# Minibinder design against an Actinomycetes YD repeat-containing protein

The site on this YD repeat-containing protein from Actinomycetes is a β-strand in which charged and polar side chains lie beside aromatic ones. A binder has to satisfy the strand's backbone hydrogen bonds while accommodating both kinds of chemistry. All contacts and outcomes here come from computed structures assessed at the interface, and none is measured.

Target, possibly a single domain of the protein: MVRYCFKWNYADSCPGDLLTEEEARSRDSAGEEYTAVLPPRDGTTAPVLVTVVRKTGVVVVTFLDEPGRKAAEYTFLKKTDPRLFLSRVSLWGYPTDEPGLRLSSSSWHETVNYREDGTVKRVVKNKVERSQEVFEYTDVPMDSQWEDLPVFGNYRSIARYERG

Starting 79-residue minibinder: MRWAERATISVEVDEAEAKRVARRLRALIRENPDERDPILTVVELGSSSSGEPEYAVSVRASERFVRKVRREIRRVLRE

Predicted complex (target, then binder):
Amino acid sequence: MVRYCFKWNYADSCPGDLLTEEEARSRDSAGEEYTAVLPPRDGTTAPVLVTVVRKTGVVVVTFLDEPGRKAAEYTFLKKTDPRLFLSRVSLWGYPTDEPGLRLSSSSWHETVNYREDGTVKRVVKNKVERSQEVFEYTDVPMDSQWEDLPVFGNYRSIARYERG
Amino acid sequence: MRWAERATISVEVDEAEAKRVARRLRALIRENPDERDPILTVVELGSSSSGEPEYAVSVRASERFVRKVRREIRRVLRE
Repeated sequence: MVRYCFKWNYADSCPGDLLTEEEARSRDSAGEEYTAVLPPRDGTTAPVLVTVVRKTGVVVVTFLDEPGRKAAEYTFLKKTDPRLFLSRVSLWGYPTDEPGLRLSSSSWHETVNYREDGTVKRVVKNKVERSQEVFEYTDVPMDSQWEDLPVFGNYRSIARYERG
Repeated sequence: MRWAERATISVEVDEAEAKRVARRLRALIRENPDERDPILTVVELGSSSSGEPEYAVSVRASERFVRKVRREIRRVLRE
């Protein structure tokens, strides 16, 4: 069952402001920001968060780790209505299993930026080693980067963790 | 899967660390003559929060060589 909120409360691992389905639908129609809270994926315990801002053509899918911390974030940008392109994948690793750790407490961070022309730039930052590594790729197939803007209430396709 | 065409590794370190790392990486480049056009740079970034100058020591090369560089940097900075 999909629930709705305005913003997720990371400190308490819960919805910040619950929205009724009607309120969320109204925000969706008006192009205003709302978050769909999806049931955990098979084999996991934390919800999947889908934040939709139709006015700006942005959909962000957030995956939480078991302690409820942001572990992955997929950013989709609308290119041609209703087509979205997965433009950025971010991953975070933490030094302990302590719940409530913020992104600034991550020990490791990876960001992959994708462009429609088949170029990809991957950046890995390691705070323990004070290092950054940059990897540049070309001619990468982009078929799996595309999604349609979700119809209100149906986020199964865009919320998939495994893609491609 | 797919190897990167080019990779870059950078570390942010103080002046003494930068000298040790750069010296070792120049030697590593010399020890690997088959590596095509590795580029080592040392750039002063300005002062840290403590007021000491910070440096970026970077190598741009093949992904395979960057992995060797990563291992050497870890070793040097542990000393």

The binder's first strand pairs with target Arg130 through Glu136, with further contacts from its N-terminal loop, helices and third strand. Each candidate is made from the running best, initially the starting design, and its edits carry forward only if it takes that place.

1. S10Y changes binder Ser10, a first-strand residue paired with the backbone of target Gln132. Predicted affinity decreases. Tyr10 keeps the pairing and adds packing against Gln132, so the contacts do not explain the loss.

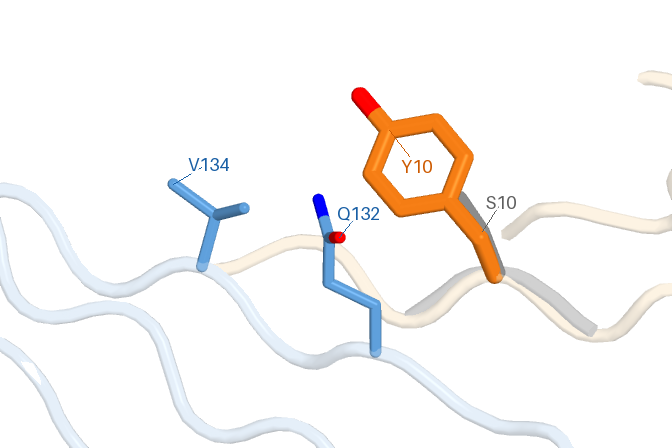
S10Y beside target Gln132 and Val134, with the old side chain gray, the new one orange and target residues blue. Throughout, dashed lines are the polar contacts of just the one model drawn; the text goes by what most predictions agree on, which may be fewer bonds.

2. A7W, I9K and R60E replace two first-strand residues resting on target Phe135 and Glu133, and a third-strand arginine salt-bridged to target Glu136. Predicted binding is much weaker. No reliable pose emerges; crowding by tryptophan or repulsion between glutamates could contribute.

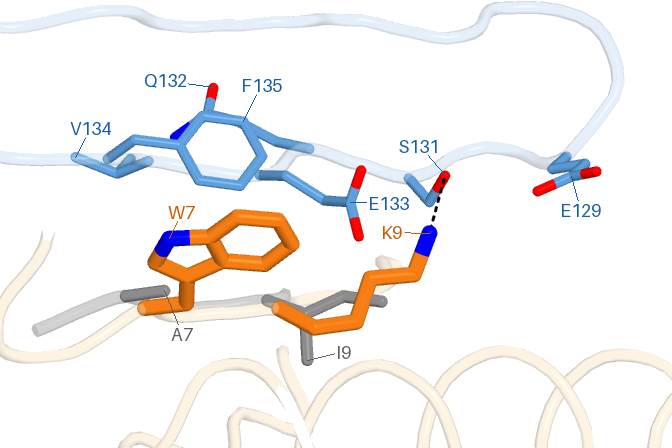
I9K and A7W near target Glu133 and Phe135.

3. E5V alters first-strand Glu5, which pairs with the backbone of target Glu136 and both contacts and hydrogen-bonds to target Thr138. The candidate is predicted to bind better and becomes the running best. Val5 keeps the pairing, and it and binder Arg6 now pack against Glu136, although binder Arg60 loses its salt bridge. Removing a negative charge beside an acidic target residue probably helps.

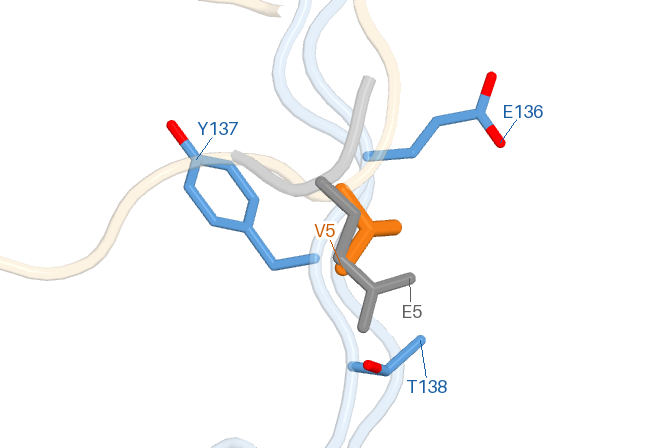
E5V with target Glu136, Tyr137 and Thr138.

4. A4L, S10Q and V11D change the loop alanine lying against target Phe135 and Tyr137, the serine paired with target Gln132, and the first-strand valine against target Ser131. Predicted affinity decreases sharply. The binder cannot be placed with confidence, leaving the cause unresolved.

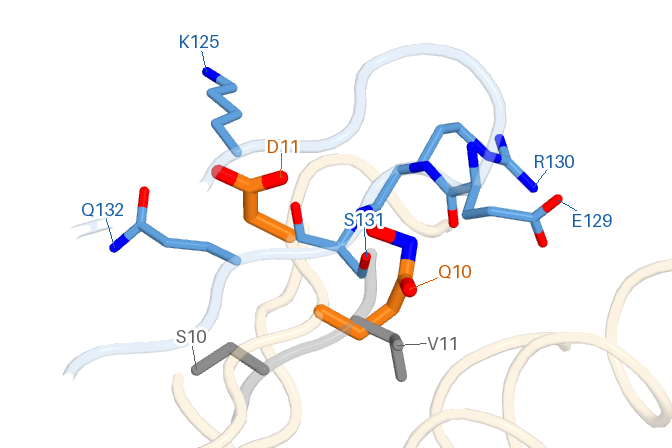
S10Q and V11D near target Arg130, Ser131 and Gln132.

5. S10N, R60M and R70F edit the partner of target Gln132, an arginine now grazing target Glu136, and a second-helix arginine packed against and salt-bridged to target Glu133. The candidate scores far below the running best. Asn10 stays paired, Met60 has no stable contact, and Phe70 only brushes the target. Losing the Glu133 salt bridge is a plausible contributor.

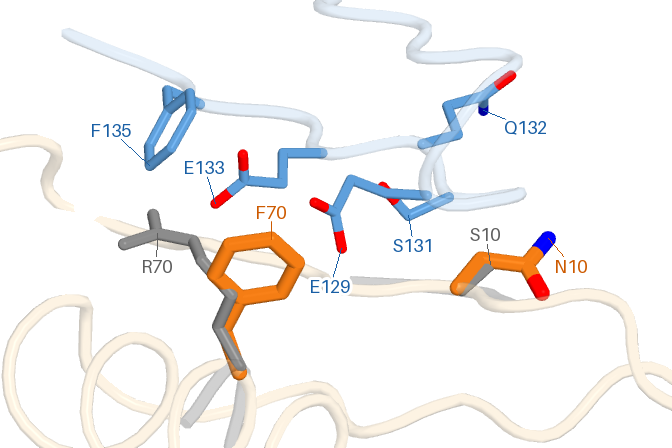
S10N and R70F near target Glu129, Gln132 and Glu133.

6. T8N replaces first-strand Thr8, whose backbone bonds to target Val134. Predicted binding is about unchanged. Asn8 makes the same bond, which needs no particular side chain.

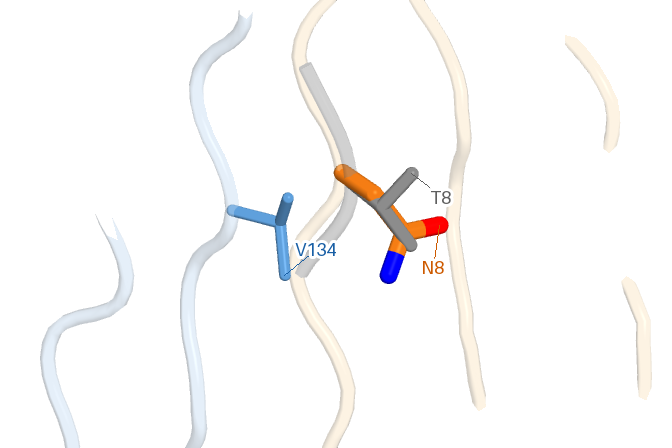
T8N opposite target Val134.

7. A4H puts histidine in place of the loop alanine against target Phe135 and Tyr137. The edit is predicted to impair binding. His4 trades that packing for a backbone bond to target Thr138. Binder Trp3 and Val5 gain contacts, but binder Arg2 loses its hold on target Tyr137, Thr138 and Asp139, suggesting that the larger residue rearranges the loop.

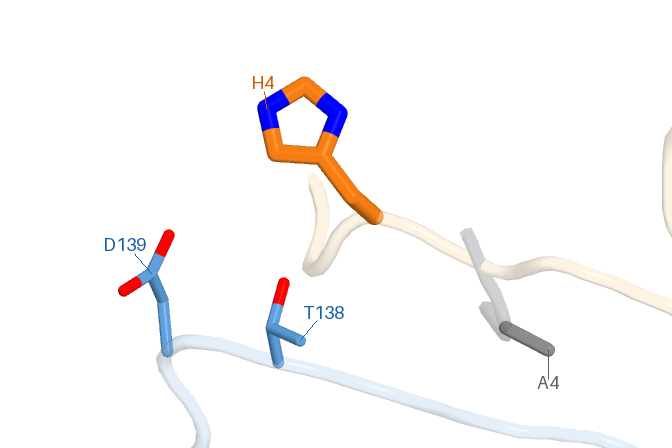
A4H near target Thr138 and Asp139, with the old binder laid onto the new pose.

8. R6W and R70L remove arginines salt-bridged in the running best to target Glu136 and Glu133, while L77K changes a second-helix leucine skimming target Arg130. The candidate is predicted to bind far worse. Its pose is uncertain, but losing two charge pairs may matter.

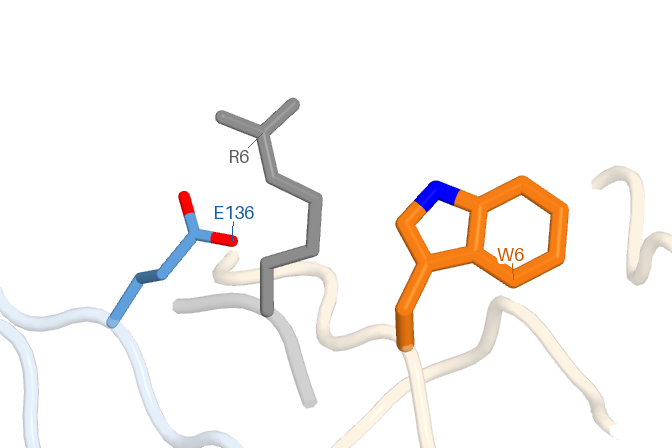
R6W beside target Glu136, with the variant laid onto the earlier pose.

9. S10W, E17K and E63S alter the partner of target Gln132, a first-helix glutamate salt-bridged to target Arg130, and a second-helix glutamate against target Phe135. Predicted affinity decreases greatly. Trp10 adds packing on Gln132, but Lys17 and Ser63 make no lasting contact, and binder Arg2 loses its hydrogen bonds to the target. Reversing the charge facing Arg130 is likely unfavorable.

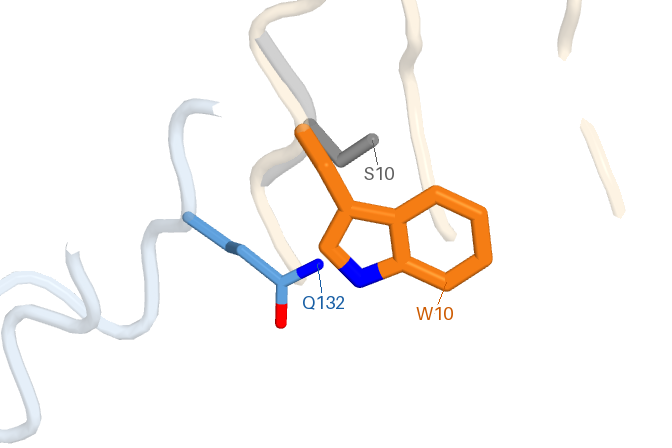
S10W opposite target Gln132.

10. R2Y replaces the loop arginine that lies on target Tyr137 and Val140 and bonds to the backbone of Thr138 and Asp139. Alongside it, E12L and E63I change the strand partner of target Arg130 and a contact with target Phe135. Predicted binding is far weaker. Leu12 and Ile63 keep those roles, but Tyr2 disengages and binder Ala4 leaves Phe135, which points to a loosened loop.

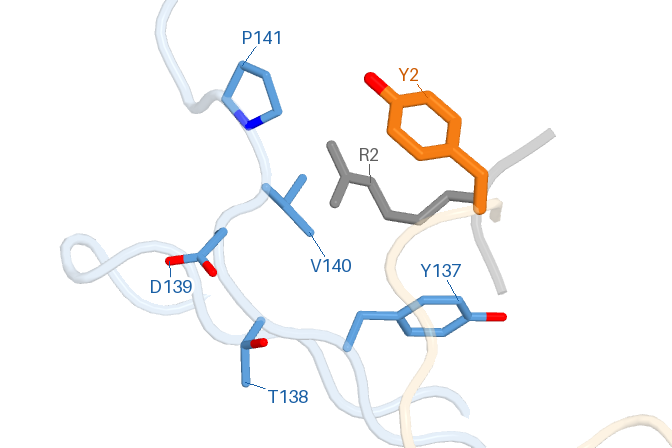
R2Y beside target Tyr137 through Pro141.

11. T8R lengthens the binder residue paired with target Val134. The candidate scores about level with the running best. Arg8 retains the backbone bond and adds packing against Val134, apparently to little effect.

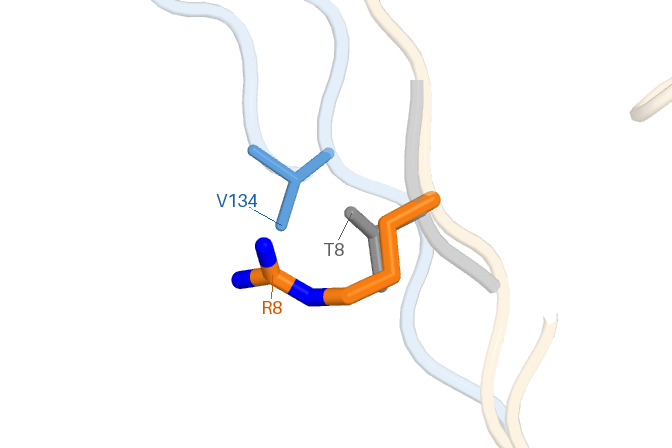
T8R opposite target Val134.

12. R2M, E63Q and R67F change the loop arginine on target Tyr137 and Val140, the glutamate on target Phe135, and a second-helix arginine without stable contact. Predicted affinity increases, making this the running best. Met2 keeps the packing without the hydrogen bonds, Gln63 stays on Phe135, and Phe67 joins it, while binder Arg70 loses packing on target Glu133. The new aromatic contact may supply the gain, though no edit is isolated.

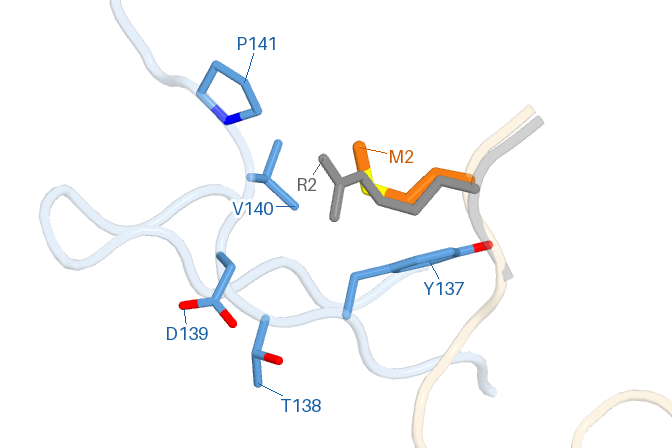
R2M beside target Tyr137 through Pro141.

13. M2E, V5S and I9H put polar residues at binder positions packed against target Tyr137 and Val140, Glu136, and Glu133, respectively. Predicted affinity hardly moves. Glu2 only grazes Tyr137, while Ser5 adds a hydrogen bond to the Glu136 backbone and His9 one to Glu133. These bonds may offset the lost packing.

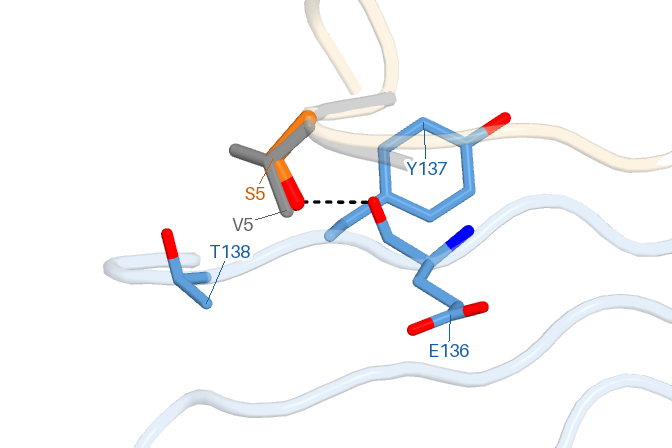
V5S with target Glu136, Tyr137 and Thr138.

14. W3E, S10A and V43E edit a loop tryptophan lightly touching target Tyr137, the partner of target Gln132, and a second-strand valine with no persistent target contact. Together they are predicted to improve binding, and the candidate becomes the running best. The contacts stay essentially the same and offer no explanation.

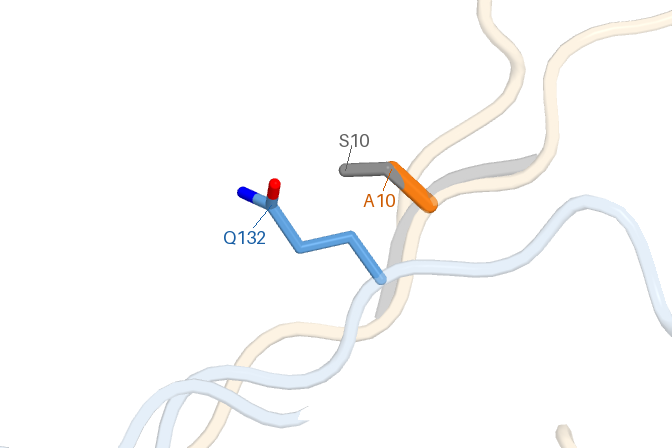
S10A opposite target Gln132.

15. A4Q exchanges the loop alanine on target Phe135 and Tyr137 for glutamine. The candidate scores far below the running best. Gln4 makes only glancing contact with target Glu136 and Tyr137; the longer polar side chain probably cannot sit where the methyl group does.

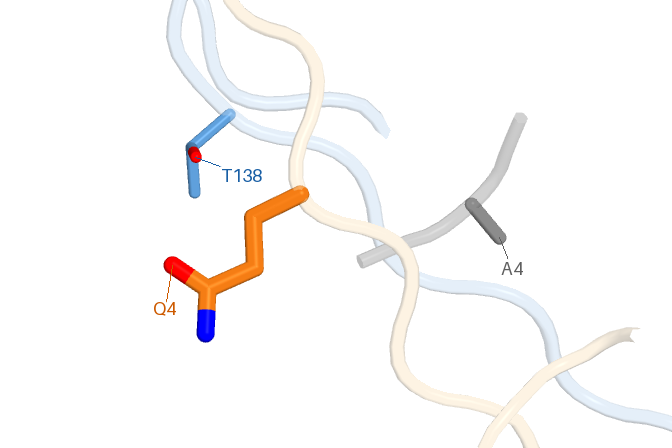
A4Q near target Thr138, with the old binder laid onto the new pose.

16. A4F, R70K and L77E change that same alanine, the arginine salt-bridged to target Glu133, and the leucine skimming target Arg130. Predicted binding is much weaker. Without a dependable pose the cause is unclear, although bulk at position 4 would fit the other results there.

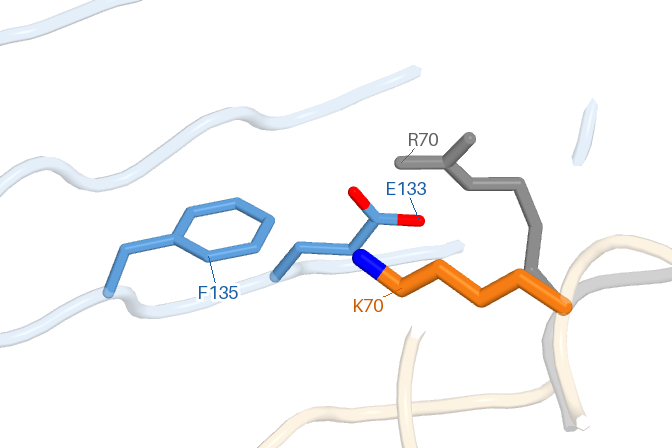
R70K near target Glu133 and Phe135, with the variant laid onto the earlier pose.

The overall best is candidate 14, which carries R2M, W3E, E5V, S10A, V43E, E63Q and R67F. Its interface is confidently modelled, and it is predicted to bind far better than the start.

Final sequence: MMEAVRATIAVEVDEAEAKRVARRLRALIRENPDERDPILTVEELGSSSSGEPEYAVSVRASQRFVFKVRREIRRVLRE

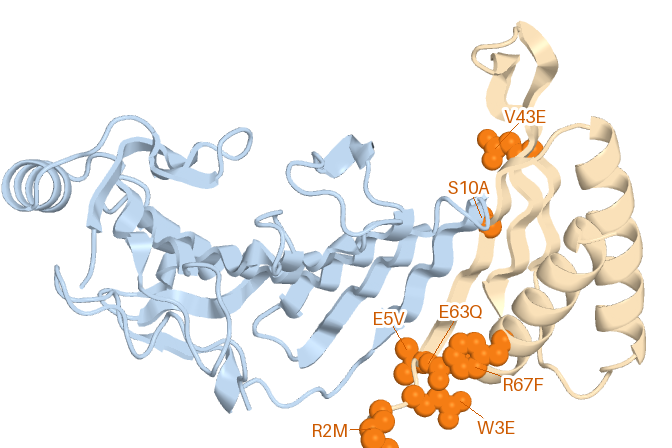
The final complex, with the target pale blue, the binder pale orange and side chains that differ from the start as orange spheres.

Against this target, the predictions favor a strand paired through binder positions 5, 6, 8, 10 and 12. Valine is preferred to glutamate at 5, and position 8 accepts threonine, asparagine or arginine. Small residues appear to suit 10. Around target Phe135, the favored design places Ala4, Ala7, Gln63 and Phe67, with the clearest evidence for alanine at 4. It also keeps complementary charges: binder Glu17 with target Arg130, and binder Arg60, Arg70 and Arg74 with target Glu136, Glu133 and Glu129. The predictions argue against enlarging position 4 or placing tyrosine at 10 and, on the weaker evidence of combined edits, against replacing Glu17 or Arg70.